Q: The target is Signal peptide protein from Rhodopirellula maiorica, possibly just one domain: MLFSLTCVACVFAYTAQSNELTDASKVPRYTTSAIGKELLQTLDIAFSLRLAEYKEGRAGVEHAIRLNTKLYQEQIGAADGKSRRLVAENYLKRAKEIETIAKINLDNGTGTSQELFEAKAGRLSATLELAKF

The binder is an antibody Fv, numbered sequentially along each chain: VH: QVQLVQSGAEVKKPGSSVKVSCKAFGGTFSLLNISWVRQAPGQGLEWMGRINTDNDKTNYAQKFQGRVTLIADKSTNTAYMELSSLRSEDTAVYYCAGLNGGGSYPKGEIWGQGTMVTVSS VL: DIQMTQSPSSLSASVGDRVTITCRASQGIGSKLAWYQQKPEKAPKSLIYAADRLESGVPSRFSGSGSGTDFTLTISSLQPEDFATYYCQQLYSAVWTFGGGTKVEIK

Structure prediction before any mutation:
Amino acid sequence: MLFSLTCVACVFAYTAQSNELTDASKVPRYTTSAIGKELLQTLDIAFSLRLAEYKEGRAGVEHAIRLNTKLYQEQIGAADGKSRRLVAENYLKRAKEIETIAKINLDNGTGTSQELFEAKAGRLSATLELAKF
Amino acid sequence: QVQLVQSGAEVKKPGSSVKVSCKAFGGTFSLLNISWVRQAPGQGLEWMGRINTDNDKTNYAQKFQGRVTLIADKSTNTAYMELSSLRSEDTAVYYCAGLNGGGSYPKGEIWGQGTMVTVSS
Amino acid sequence: DIQMTQSPSSLSASVGDRVTITCRASQGIGSKLAWYQQKPEKAPKSLIYAADRLESGVPSRFSGSGSGTDFTLTISSLQPEDFATYYCQQLYSAVWTFGGGTKVEIK
Repeated sequence: MLFSLTCVACVFAYTAQSNELTDASKVPRYTTSAIGKELLQTLDIAFSLRLAEYKEGRAGVEHAIRLNTKLYQEQIGAADGKSRRLVAENYLKRAKEIETIAKINLDNGTGTSQELFEAKAGRLSATLELAKF
Repeated sequence: QVQLVQSGAEVKKPGSSVKVSCKAFGGTFSLLNISWVRQAPGQGLEWMGRINTDNDKTNYAQKFQGRVTLIADKSTNTAYMELSSLRSEDTAVYYCAGLNGGGSYPKGEIWGQGTMVTVSS
Repeated sequence: DIQMTQSPSSLSASVGDRVTITCRASQGIGSKLAWYQQKPEKAPKSLIYAADRLESGVPSRFSGSGSGTDFTLTISSLQPEDFATYYCQQLYSAVWTFGGGTKVEIK
């Protein structure tokens, strides 16, 4: 059964439950201070901005890799035990994005094999991290 | 730093082919993407194609598809551009250009000195 | 192939003038655009990459702007050595293309 607009708008617009539209199990839980939470949010934004710069040819691959690793290190240190696998999965997902961009750049003549190998090493390292969980 | 040095000027007859060389010095040839750009007298720059010297993958401008062949020879650190079925309109200076594959950022772009090819009947 | 339309095709200017050159892409190219300077009988020289980033050693009077389809090269105060032809190039696709060029001449 699909939701009627009235049902969805009245019930699920204010409840963060159920339903198919939000999956809280996909959000890691962290046990850390207010400063620790601000650090995680700040690193997430910094990574997203650097990745966009890399994608546009404004920055090198090494900065995106470094920020992905730093974000992971702080997240995994703050994650509760139930969230650690999800944190490692997200780390691998970001590493795969970096490698995809490096491959596109190589194919389009604006990137190098060295950058692709660095991005591949980053993905493989993230794969090994995930395997711990 | 990489330096690109091109072969000397050539005079060709219509219908023949020309092969221009571009030799790399002072860097790792296999890390370069080499583009070929031409410029007819008094005209603008025209991109012809590119070769990845690591894996030999090529991309050609539509105008030159079927007439241009790009080659990389790692044993001599030399890229080649061959243009077939020459016409007088192919009279131009031909440049090779490459992105430095070292990993420094910004990467920098290195140009050869140009090779004049004259096609006369 | 992506077409790059550059304007004007030529202009005359005096030392000290602000010069503006435009380049329009036939489709969105993000910021994947470069600017080149070429003097007679010389190979082109890279000035700007990624639409607005100066290459090493390029004077700060040069600036680039734009994204998507519309791009601008600006010389804030023209110097004698800046009389040259300027080209834009898209590097968005696997097949690159140059604009038609803009010749900047001394008035």

How does it sit?

A: Every structure and outcome here is a computed prediction, not a measurement. The Fv spans target stretches K55–G60 and N108–E115, each part helix, part loop. VL S31, K32, A50, D52 and R53 gather around target K55, E56 and R58, with VH Y105 along the adjoining loop. VH N33, R50 and L99 and VL L91 and W96 surround target G109 and T110.

Q: How is VH N33→D/G101→A predicted to alter the interaction?

A: It is greatly diminished. VH N33 lies against target G109 and hydrogen-bonds to the G111 backbone, while VH G101 only grazes target Q114. The variant has no reliable pose, so its contacts are unknown. Losing asparagine's hydrogen-bond donor or glycine's flexibility could be responsible.

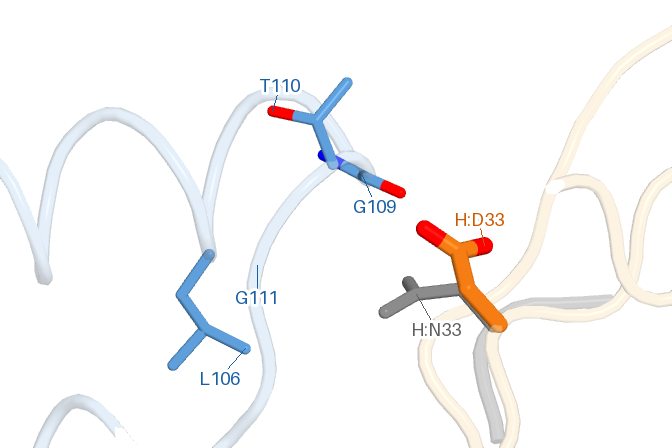
VH N33→D laid onto the earlier pose, with the old side chain gray, the new one orange, and target L106 and G109–G111 blue. Each close-up shows one of several predicted models, with close polar atoms joined by dashes; the text follows the consensus of the predictions, so the two can differ.

Q: Does VH Y105→E/VL G30→D improve predicted binding?

A: No, it is a regression. The tyrosine covers target R58–G60 and bonds to the G57 backbone, whereas glutamate hardly reaches that loop. VL D30 presses against target E56, where like charges may repel, and VL K32 loses its bond to the target K55 backbone.

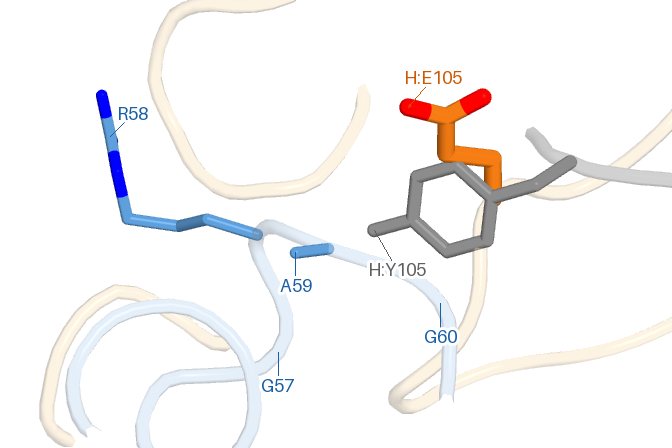
VH Y105→E beside target G57–G60.

Q: True or false: VH T53→P/VL E55→Q is expected to favor binding.

A: True, and this becomes the parent sequence. Neither position touches the target steadily, before or after, so contacts do not explain the gain. Proline might stiffen CDR-H2, and glutamine removes a negative charge, but their contributions cannot be separated.

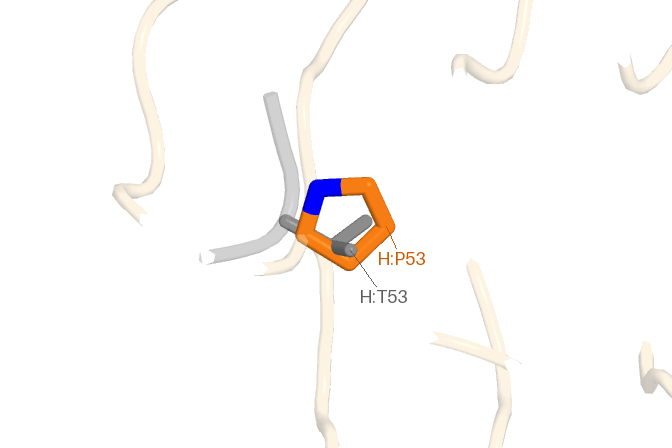
VH T53→P, with no target residue close enough to draw.

Q: Weaker or stronger in the prediction: VH Y105→L/VL G30→F?

A: Neither, so the parent stays. Leucine lies against target R58 and A59, where tyrosine meets G57 and A59, and VL F30 adds contact with target E56. Hydrogen bonds form to target G60 and E56 while others to R58 and K55 disappear, so gains and losses may cancel.

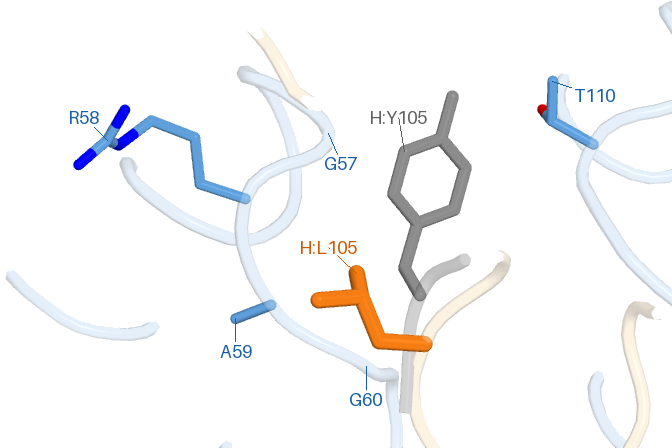
VH Y105→L with target G57–G60 and T110.

Q: What is VH S104→R/VL R53→L expected to do to the interaction?

A: It leaves it about unaltered. VH R104 forms a salt bridge with target E62, which serine only brushes. VL L53 still rests against target R58 but cannot make arginine's bond to its backbone, and VL S31 also loses its bond to R58. A new salt bridge does not guarantee a net gain.

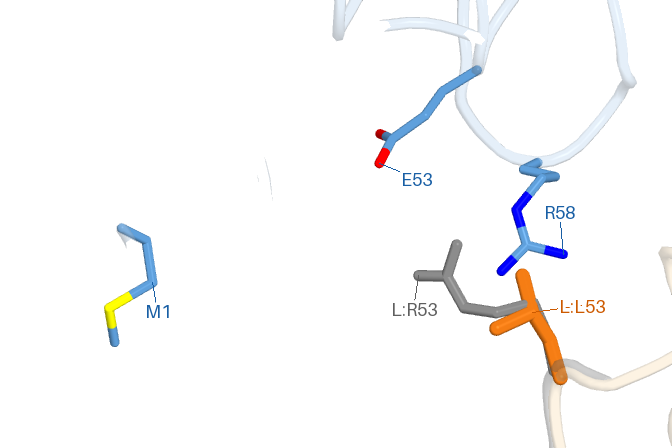
VL R53→L near target M1, E53 and R58.

Q: Is VH D54→S/VL K32→R a predicted improvement?

A: No, a regression. Serine keeps aspartate's bond to target S113. Arginine keeps lysine's contacts with target K55, E56 and N105 and adds a bond to T110. Elsewhere, the salt bridge between VH K57 and target D107 disappears, which may contribute, though the swapped residues' own contacts reveal no defect.

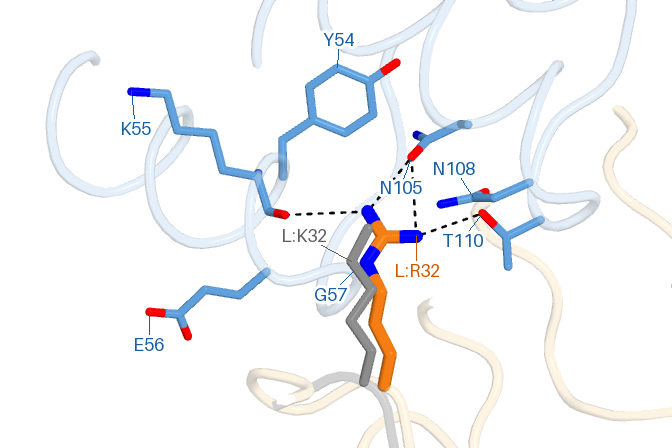
VL K32→R among target K55, E56, N105 and T110.

Q: True or false: VL G30→P/S93→A would favor binding in the prediction.

A: False; it would disfavor it. Old and new residues alike only skim the target, VL 30 at E56 and VL 93 at N108. The contacts offer no explanation, although proline could constrain CDR-L1 unfavorably.

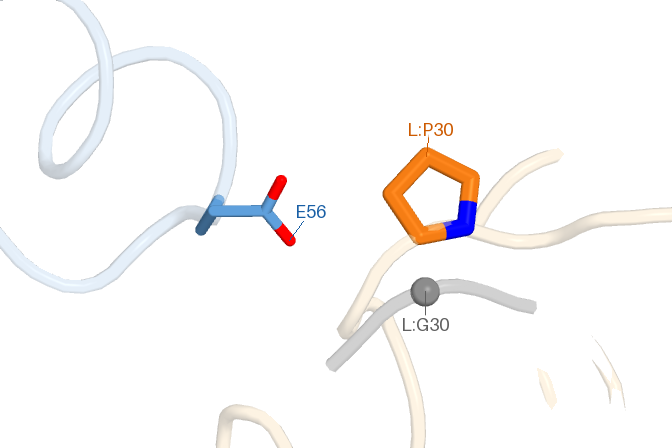
VL G30→P beside target E56.

Q: Is predicted binding weaker or stronger with VH N52→E/VL S93→N?

A: Weaker. VH N52 grazes target L106, and glutamate extends that faint contact to D107 and G109, possibly bringing acids too close together. VL 93 remains marginal at target N108, though both swaps tried there accompany a decline.

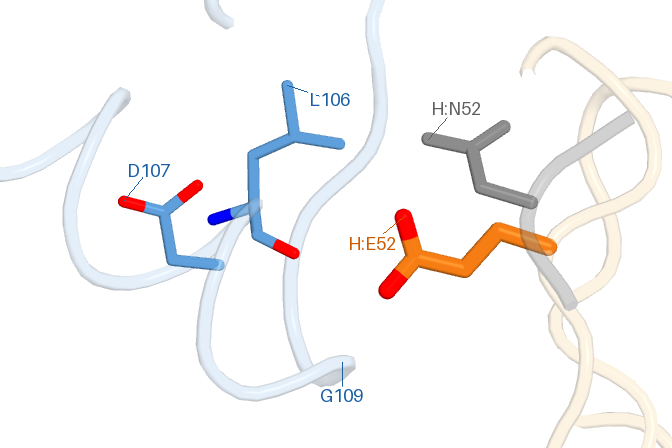
VH N52→E near target L106, D107 and G109.

Q: How does VH S104→N/VL Y49→F alter the modelled interaction?

A: It stays much the same. VH 104 trades a glancing contact with target E62 for one with G60. VL 49, a framework position, just brushes target G57 with or without its hydroxyl, so little seems at stake in this parent.

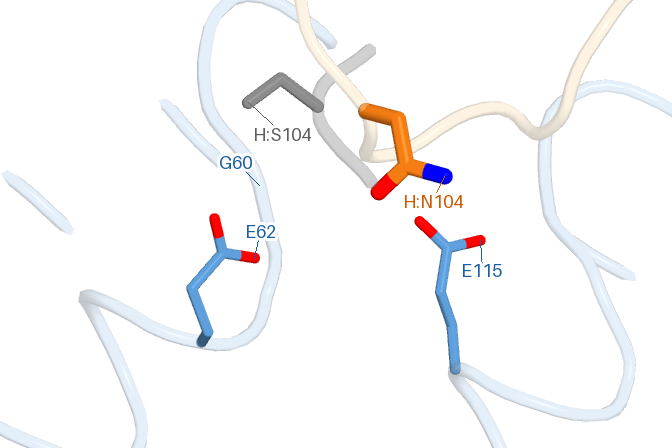
VH S104→N near target G60, E62 and E115.

Q: Does VH G102→Y/Y105→Q improve computed binding?

A: No; it is neither better nor worse. VH 102 shifts from faint contact with target T112 to faint contact with E115. Glutamine gives up tyrosine's contact with target G57 and A59, and VH L99 leaves target T110. These losses have surprisingly little net effect.

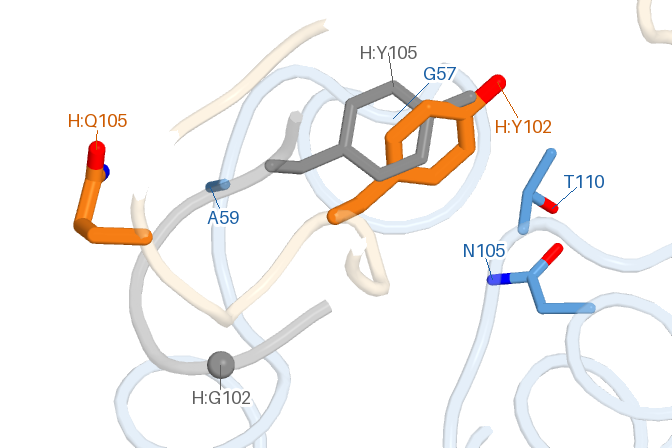
VH Y105→Q/G102→Y, with the old binder laid onto the new pose, near target G57, A59, N105 and T110.

Q: True or false: VH N52→Q/VL A50→Q is predicted to favor binding.

A: False; it strongly disfavors it. VH Q52 turns a light touch on target L106 into a bond to its backbone. But VL A50 nestles against target R58 and bonds to it through its own backbone, whereas VL Q50 meets G57 instead. VL S31 and K32 lose bonds to target E56 and K55, and VH K57 loses its salt bridge to target D107. The larger residue at VL 50 may disturb a tight fit.

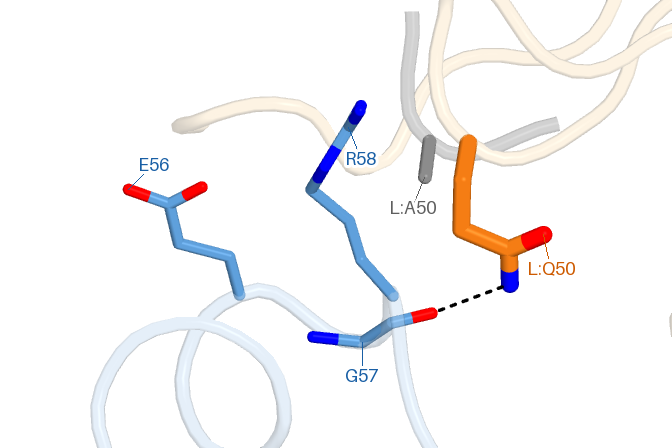
VL A50→Q beside target E56–R58.

Q: Is VH L31→M/Y105→K expected to bind more weakly or more strongly?

A: Neither. Leucine rests against target Q114, while methionine only skims it and T112. Lysine loses tyrosine's contact with the target G57–A59 loop, and VL A94 gains a backbone bond to target N108. The ring at VH 105 again looks replaceable.

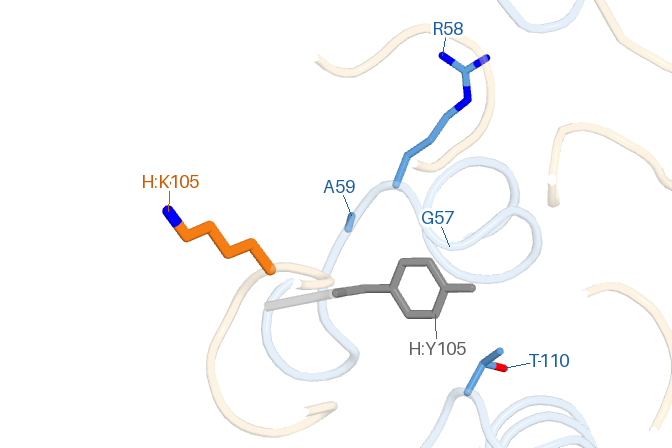
VH Y105→K near target G57–A59 and T110.

Q: How is VL G30→L/R53→W predicted to change the interaction?

A: It is enhanced, and this becomes the parent. Leucine lies against target E56, which glycine hardly reaches, and VL S31 gains a bond to E56. Tryptophan gives up arginine's bond to the target R58 backbone but stays against that residue. An aromatic ring can suit arginine's flat, positive group and avoids like-charge repulsion, although either swap could supply the gain.

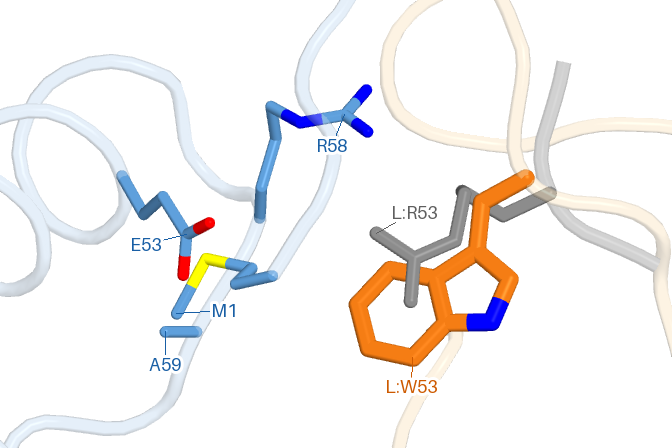
VL R53→W near target M1, E53, R58 and A59.

Q: Does VH E109→M/VL L91→F represent a predicted improvement?

A: Yes, and it is carried forward. VL F91 keeps leucine's contact with target T110 and adds a bond from its own backbone to N108. VL Y49 gains a bond to the target G57 backbone, while VL K32 loses its bond to target N105 and VL W96 its contact with G109. The ring may seat CDR-L3 better. VH 109 has no steady contact either way, but removing its charge could matter too.

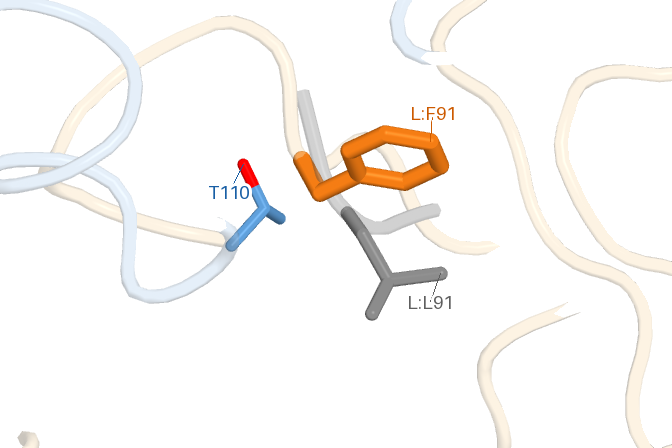
VL L91→F beside target T110.

Q: True or false: VL K32→Y/W53→R would favor modelled binding.

A: False; it would disfavor it greatly. Tyrosine abandons lysine's hold on target K55 and E56 for I104 and N105. VL R53 forms a salt bridge with target E56 but puts positive charge beside R58. Bonds to target S113, A59 and G57 also vanish, suggesting disruption across the interface.

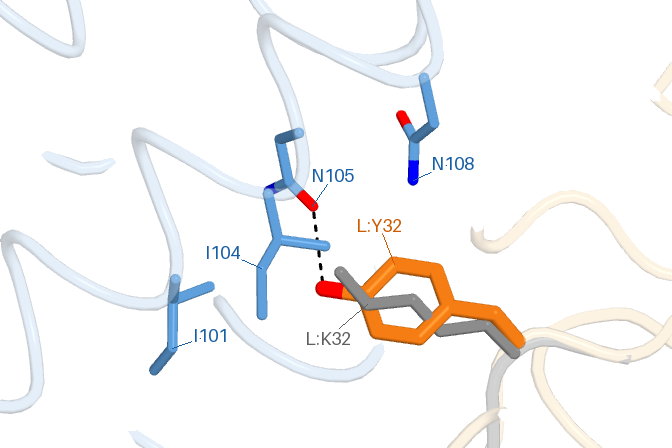
VL K32→Y, with the old binder laid onto the new pose, near target I101, I104, N105 and N108.

Q: Weaker or stronger, by prediction: VL L30→G/K32→R?

A: Weaker. Leucine only grazes target K55 and E56 in this parent, and glycine only E56. Arginine keeps lysine's contacts and adds a bond to target N105, but VL S31 loses its side-chain bond to E56. Both trials containing VL R32 decline, though neither isolates it.

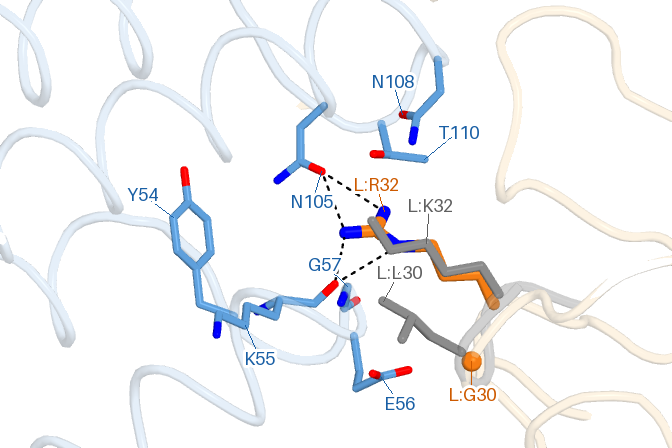
VL K32→R/L30→G near target K55, E56, N105 and T110.

Q: What is the expected effect of VL S31→Y/W53→D?

A: The interaction is greatly diminished. Tyrosine lies against target E56 and R58 but loses serine's bonds to E56. Aspartate, despite its complementary charge, scarcely reaches target R58, which tryptophan covers. VL Y49 and A50 lose their bonds to target G57 and R58, and new contacts with target G111, E56 and G57 evidently do not compensate.

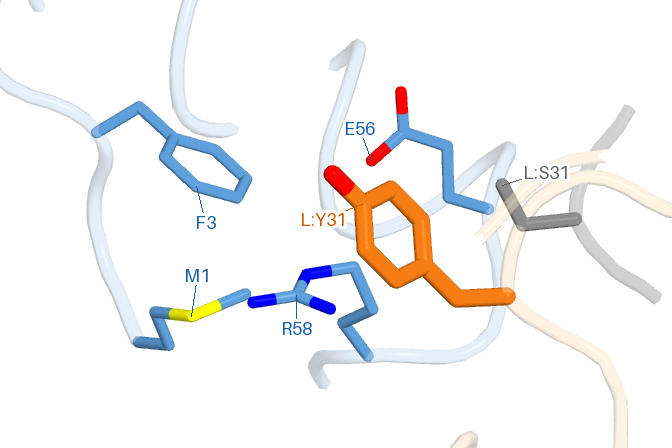
VL S31→Y near target M1, F3, E56 and R58.

Q: Which design comes out best overall?

A: The one carrying VH T53→P/E109→M and VL G30→L/R53→W/E55→Q/L91→F, predicted to bind far better than the start, with a confidently modelled interface: VH: QVQLVQSGAEVKKPGSSVKVSCKAFGGTFSLLNISWVRQAPGQGLEWMGRINPDNDKTNYAQKFQGRVTLIADKSTNTAYMELSSLRSEDTAVYYCAGLNGGGSYPKGMIWGQGTMVTVSS VL: DIQMTQSPSSLSASVGDRVTITCRASQGILSKLAWYQQKPEKAPKSLIYAADWLQSGVPSRFSGSGSGTDFTLTISSLQPEDFATYYCQQFYSAVWTFGGGTKVEIK

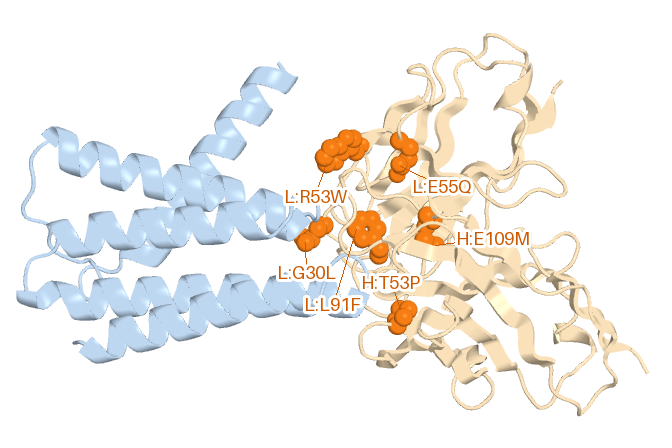
The whole final complex, with the target pale blue, the binder pale orange and side chains that differ from the start as orange spheres.

Q: What does this target want from a binder?

A: The predictions favor a close fit to its short, glycine-containing loops, with hydrogen bonds to their exposed backbone. Around target K55–R58, that means a small polar VL S31 bonding to E56, VL K32 reaching the K55 backbone and VL Y49 reaching that of G57. Target R58 takes a small VL A50, an acidic VL D52 and an aromatic VL W53, and leucine is favored nearby at VL 30.

Around target D107–S113, the predictions favor hydrophobic VL F91 and VH L99 against T110, backbone bonds from VL W96 and VH N33, R50 and K107, and VH D54 bonding to S113. VH 104 and 105 appear more tolerant, while VH P53, VH M109 and VL Q55 accompany gains without steady contact.

The predictions argue against bulk at VL 31 or 50, replacing VL K32, charge at VL 53, and new acids at VH 33, 52 or 105 or at VL 30. Since every swap comes paired with another, these remain inferences about individual positions.